Biochemist: The target is large ribosomal subunit protein uL11 from Novosphingobium aromaticivorans: MAKKIEGYIKLQVAAGDAKPAPPIGPALGQRGVNIMEFCKQFNAATQEIEKGTPLPTVITVYADRSFTFVTKTPPATFFIKKAVGIKSGSKTPGKASAGTIKRSQLAEIAQAKMKDLNANDIDAATKIIEGSARAMGLTVVEG

The starting minibinder is: SGGEYELIFVFFNAEGLSEKEIRRMFEEILREKYPNLVITLIMKGKLAVIKAPTDRERDIPDILQLMLEAKDRLLQ

The two are predicted to dock like this:
């Protein structure tokens, strides 16, 4: 009963917003996969996730052109950007840093990403996320 | 160890099977080999969406094949 795997398609797909346009349409069409069916299934499966959330997705293509898929948690930079945008609330030019982020926000992000970071506890995972935030040019503040 | 994965399996529920019937078939087939696998079932009109988190990337192809078998048995 096992279907023969023909290949994999790796894409970042926006939750609730999969469209037959590039890059999805060409990538799936090249493999003979039903583009509209994938978009329908992906959007139904990700309806509870905030629309536009980037999900790393691996699509398994079988010899009969059917497919299955799996997603991973969004990248850390997505959560960091969202936290900074919510906190700033304005477009204030002239700041020396790209913005600020609280340690409590970093811990919240770390908990969502813990398995992807190969960390054994939340404190270690939070430090990894802090490094990512600092690499983006953010200032880390207590709180 | 790898990142957390969300396996997502979707099929068209042409016969209008109940959530209870679908859950039972998927659990019966999956839990024989993966007894600790937790599934979430969401009914979206005629689409049945089955989600299963896993930490083991190596198991994903086998779990997806079992999900395909479960769907095939339901729709015979």

Structural biologist: Every structure and effect we discuss comes from computational prediction rather than measurement.

Biochemist: Binder G2, in a loop, makes no lasting contact, while Y5, on the first strand, rests against target K72. Predict the consequence of G2Q/Y5D for target engagement.

Structural biologist: Probably far weaker engagement, with no reliable binding arrangement. Losing the aromatic ring may matter, but the two mutations cannot be separated.

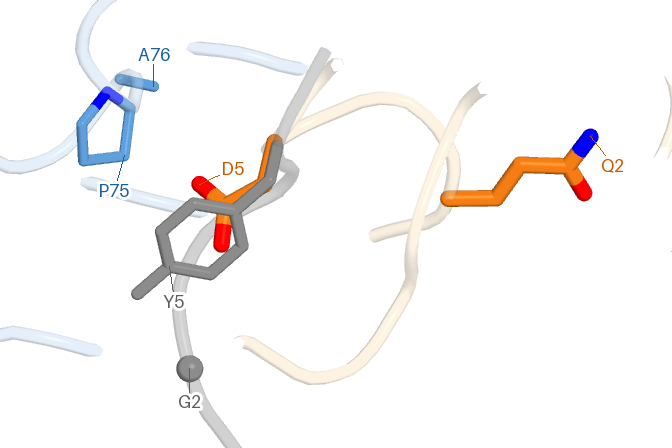
Binder G2Q/Y5D near target P75 and A76, with the old binder overlaid on the new pose, old side chains gray, new ones orange and target residues blue. Throughout, dashed lines are the polar contacts of just the one model drawn; a bond that most other predictions lack is treated as absent in the text.

Biochemist: Binder E6 pairs its backbone with target T71, and K44, on the second strand, hydrogen-bonds to target Q47. Does E6N/K44N make a better or a worse binder?

Structural biologist: A worse one, by prediction. Its placement is too uncertain for contacts to explain why.

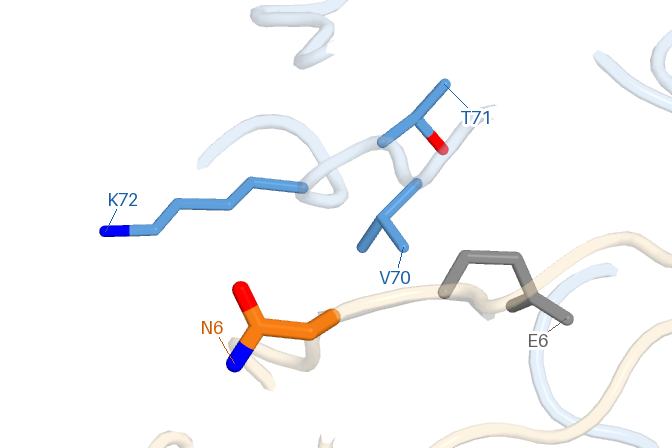
Overlay of binder E6N beside target V70, T71 and K72.

Biochemist: Binder loop residue G3 grazes target D116, and M25, in the first helix, has no stable partner. Does G3D/M25Q compromise recognition?

Structural biologist: No, predicted recognition is about the same. The binder sits differently, with its D3 hydrogen-bonded to target T77 and its Q25 still unengaged. The starting design remains the parent sequence.

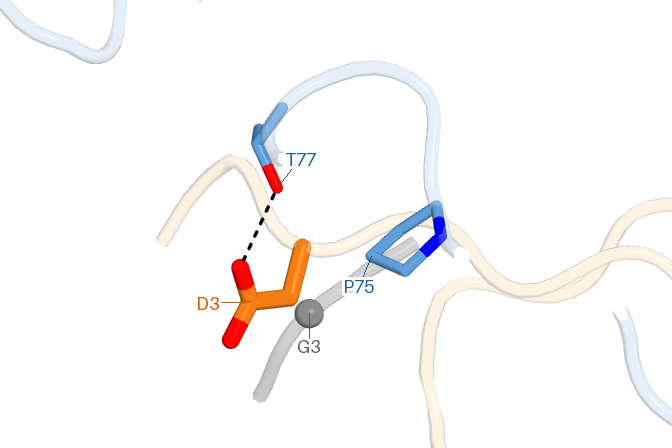
Overlay of binder G3D beside target P75 and T77.

Biochemist: Binder loop residue E4 brushes target K72 and T73, while F11, on the first strand, lacks a consistent contact. Characterise the effect of E4Y/F11G on binding.

Structural biologist: Favourable: predicted binding improves greatly, and this candidate becomes the parent sequence. Binder Y4 lies against target K72, and G11 lightly meets target Q41. The binder shifts: its E6 loses backbone pairing with target T71, while its Y5 pairs with target T73 and contacts target L117. The added ring, the removed bulk or both may let the strand settle into a better alignment.

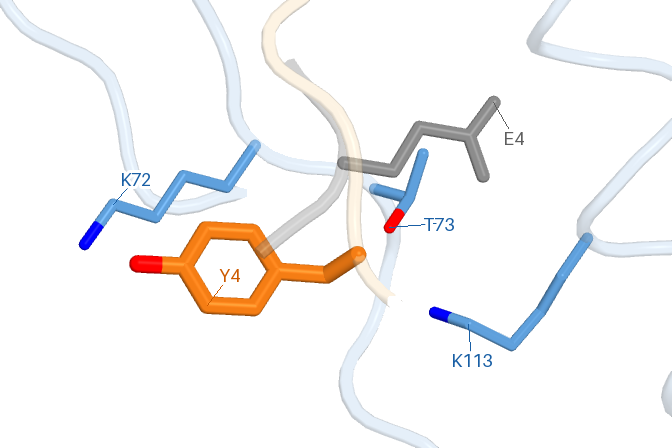
Overlay of binder E4Y beside target K72, T73 and K113.

Biochemist: Binder E6 now lies across target V70 and K72. True or false: E6Y makes the binder weaker.

Structural biologist: False, it is predicted to be stronger, and E6Y joins the parent sequence. Tyrosine keeps the same neighbours, and binder T40 gains a hydrogen bond to target N118. The ring probably covers valine and the hydrocarbon stem of lysine better than glutamate does.

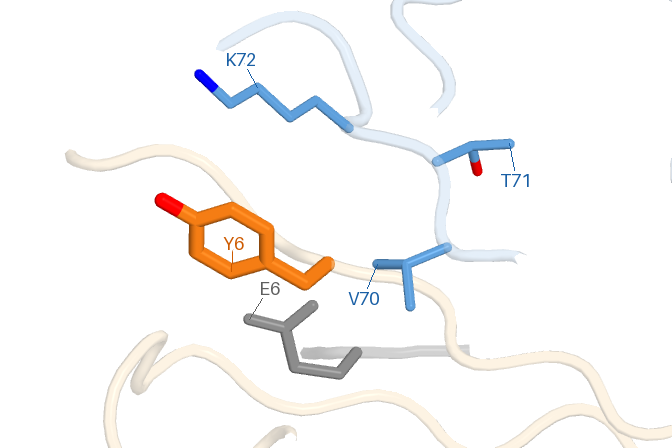
Binder E6Y beside target V70, T71 and K72.

Biochemist: Binder loop residue V38 contacts target N118, and P53, on the third strand, skims target D116, L117 and N118. What does V38E/P53R do to affinity?

Structural biologist: Nothing meaningful; predicted affinity holds steady, so neither is kept. Binder E38 only brushes that region, while R53 contacts target L117 and hydrogen-bonds to the target D116 backbone. Losses elsewhere, including binder T40's hydrogen bond, may offset the gains.

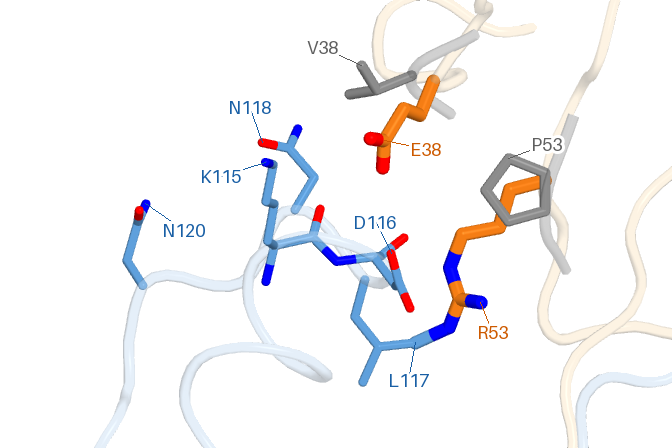
Binder V38E/P53R beside target K115, D116, L117, N118 and N120.

Biochemist: Binder L64, in the second helix, sits against target T68, and P53 has the same glancing contacts. What consequence do you predict for P53R/L64Q?

Structural biologist: Probably much weaker engagement, so the parent sequence stays. No dependable pose emerges to explain the drop, and neither mutation can be blamed alone.

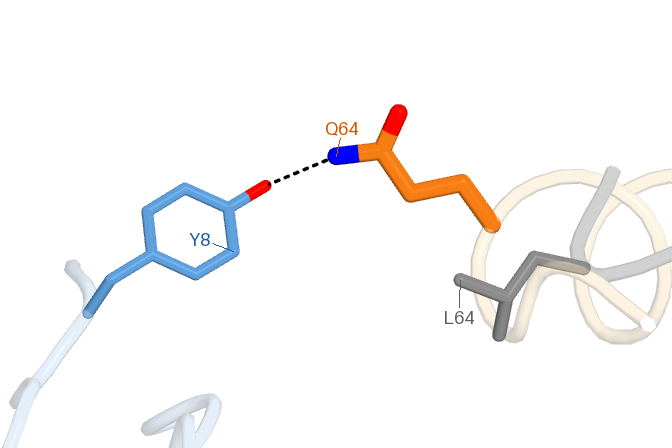
Overlay of binder L64Q beside target Y8.

Biochemist: Binder L7, on the first strand, pairs with the target T71 backbone and touches target T73, while L64 still meets target T68. Would L7N/L64Q give a better or a worse binder?

Structural biologist: A better binder is predicted, and both mutations enter the parent sequence. Binder N7 keeps the pairing and hydrogen-bonds to the target D116 backbone. Binder Q64 hydrogen-bonds to target T60 and T68, and binder D72 gains a salt bridge to target K3. Both amides find polar partners, which may explain the gain. Since L64Q also appears in the previous candidate, its value seems to depend on context.

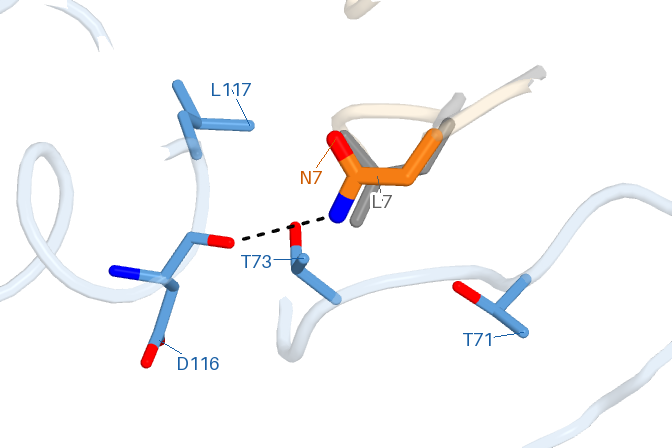
Binder L7N beside target T71, T73, D116 and L117.

Biochemist: Binder K44 now touches target A44, and binder P53 has no persistent contact. Does K44R/P53R compromise recognition?

Structural biologist: No, modelled recognition is unaffected, and neither is retained. Binder R44 still touches target A44, and R53 again reaches the target D116 backbone. This candidate carries both R53 and Q64, so that pair does not appear inherently incompatible.

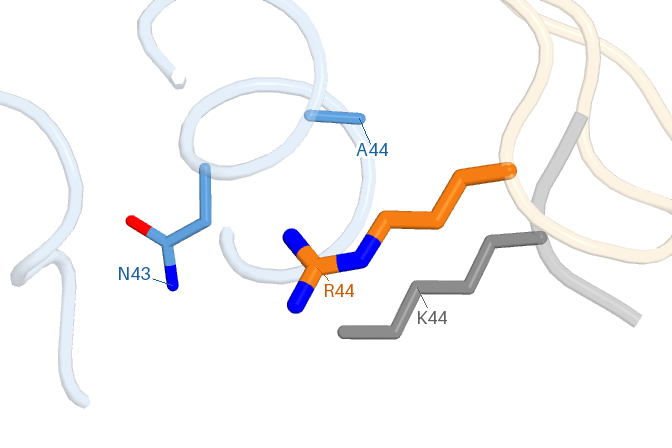
Binder K44R beside target N43 and A44.

Biochemist: Binder G3 skirts target P74 and P75, while L68, in the second helix, nestles against target K3, Y62 and T68. How would you characterise G3I/L68I?

Structural biologist: Neutral: computed binding is essentially unaltered, and the parent sequence stands. Binder I68 keeps those partners, and I3 reaches target A119, A125 and I128. Losing binder Y4's contact with target K72 and the salt bridge to target K3 may cancel that added packing.

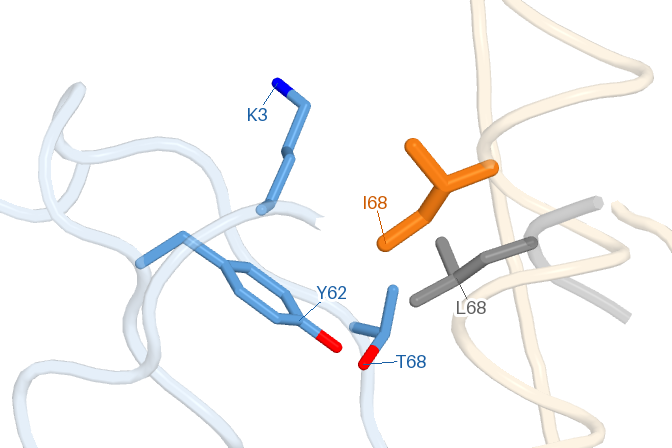
Binder L68I beside target K3, Y62 and T68.

Biochemist: On the first strand, binder F9 pairs with the target F69 backbone and packs against target A45, F69 and T71. Binder Q64 hydrogen-bonds to target T60 and T68. True or false: F9N/Q64E weakens binding.

Structural biologist: False; predicted binding hardly shifts, and neither is adopted. Binder N9 retains the pairing and adds a hydrogen bond to the same backbone, while E64 bonds to target Y62 and T68. Polar contacts may compensate for the missing ring.

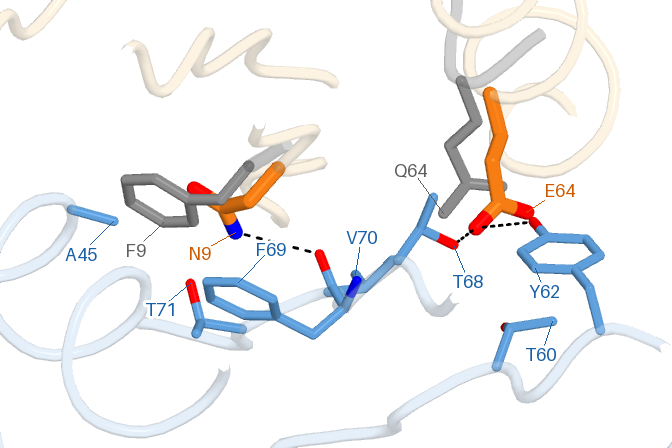
Binder F9N/Q64E beside target A45, T60, Y62, T68, F69 and T71.

Biochemist: Binder Y5 pairs with target T73 and leans on target K113 and L117, with F9 placed as before. What does Y5V/F9M do to affinity?

Structural biologist: Expected affinity holds steady, so the parent sequence is unchanged. Binder V5 still contacts target L117, and M9 contacts target A45 and F69. Both keep their backbone pairing, which may matter more here than aromatic rings.

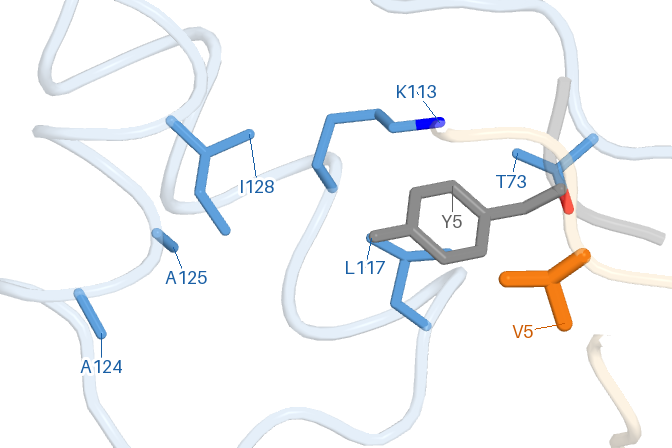
Binder Y5V beside target T73, K113, L117 and I128.

Biochemist: Binder N7 bonds to the backbones of target T71 and D116, and I42, on the second strand, covers target A44 and A45. Predict the consequence of N7S/I42L.

Structural biologist: Probably no change in engagement, and neither carries forward. Binder S7 keeps only the pairing with target T71, and L42 only the contact with target A45. New backbone bonds from binder G3 and Y4 to target D116 may make up the difference.

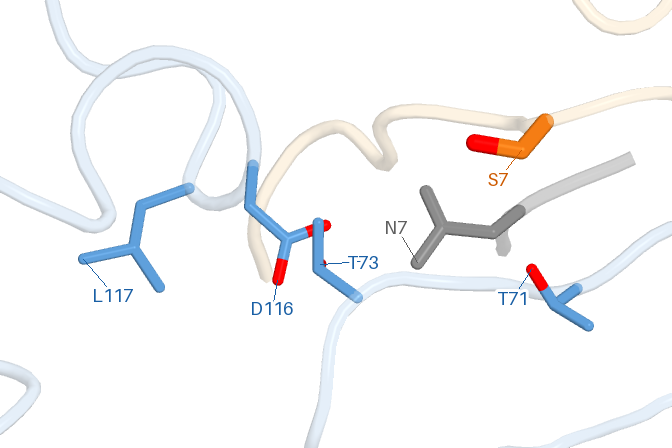
Binder N7S beside target T71, T73, D116 and L117.

Biochemist: Binder I60, in the second helix, rests on target V70. Does I60L make a better or a worse binder?

Structural biologist: Neither; it is predicted to stay comparable and is not kept. Leucine meets the same valine, plausibly because it is similarly sized and nonpolar.

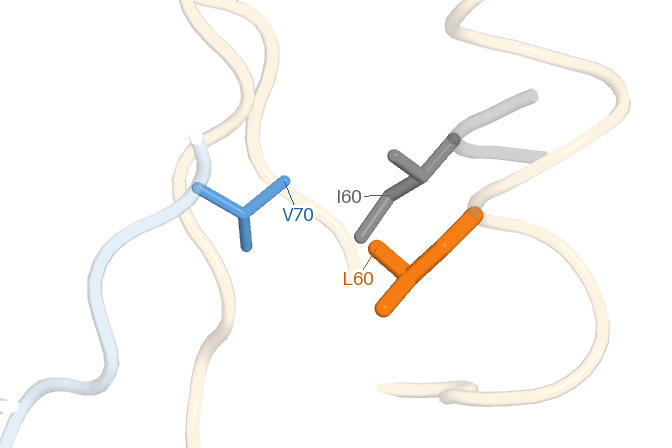
Binder I60L beside target V70.

Biochemist: Which candidate is best overall?

Structural biologist: The one carrying E4Y/E6Y/L7N/F11G/L64Q, predicted to bind far better than the start, with a confidently modelled interface: SGGYYYNIFVGFNAEGLSEKEIRRMFEEILREKYPNLVITLIMKGKLAVIKAPTDRERDIPDIQQLMLEAKDRLLQ

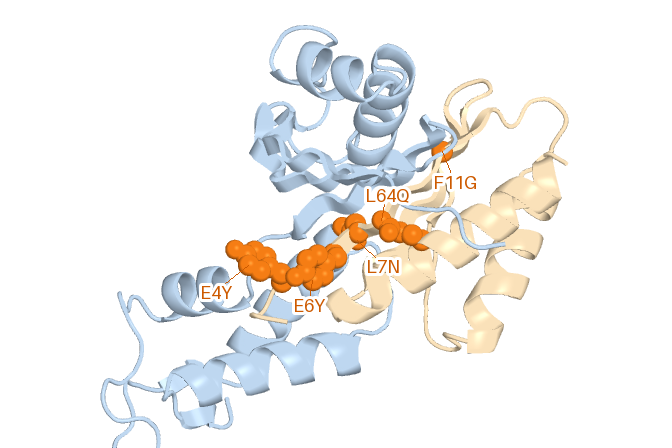
The final complex, with the target pale blue, the binder pale orange and side chains that differ from the start as orange spheres.

Biochemist: What does this target want from a binder?

Structural biologist: The predictions favour a strand whose positions 5, 7 and 9 pair with the backbones of target T73, T71 and F69. Their side chains have some latitude: tyrosine or valine at 5, asparagine or serine at 7, and phenylalanine, methionine or asparagine at 9. Tyrosine at binder position 6, over target V70 and K72, has the clearest individual support, while binder Y4 and G11 are supported as a pair.

On the binder's second helix, leucine or isoleucine suits position 60, against target V70, and position 68, against target K3, Y62 and T68. A hydrogen-bonding side chain at binder position 64 suits target T68 when binder N7 is present.

The predictions argue against G2Q/Y5D, E6N/K44N and, with binder L7 still in place, P53R/L64Q. Extra peripheral contacts from binder positions 3 and 53 bring no clear predicted gain.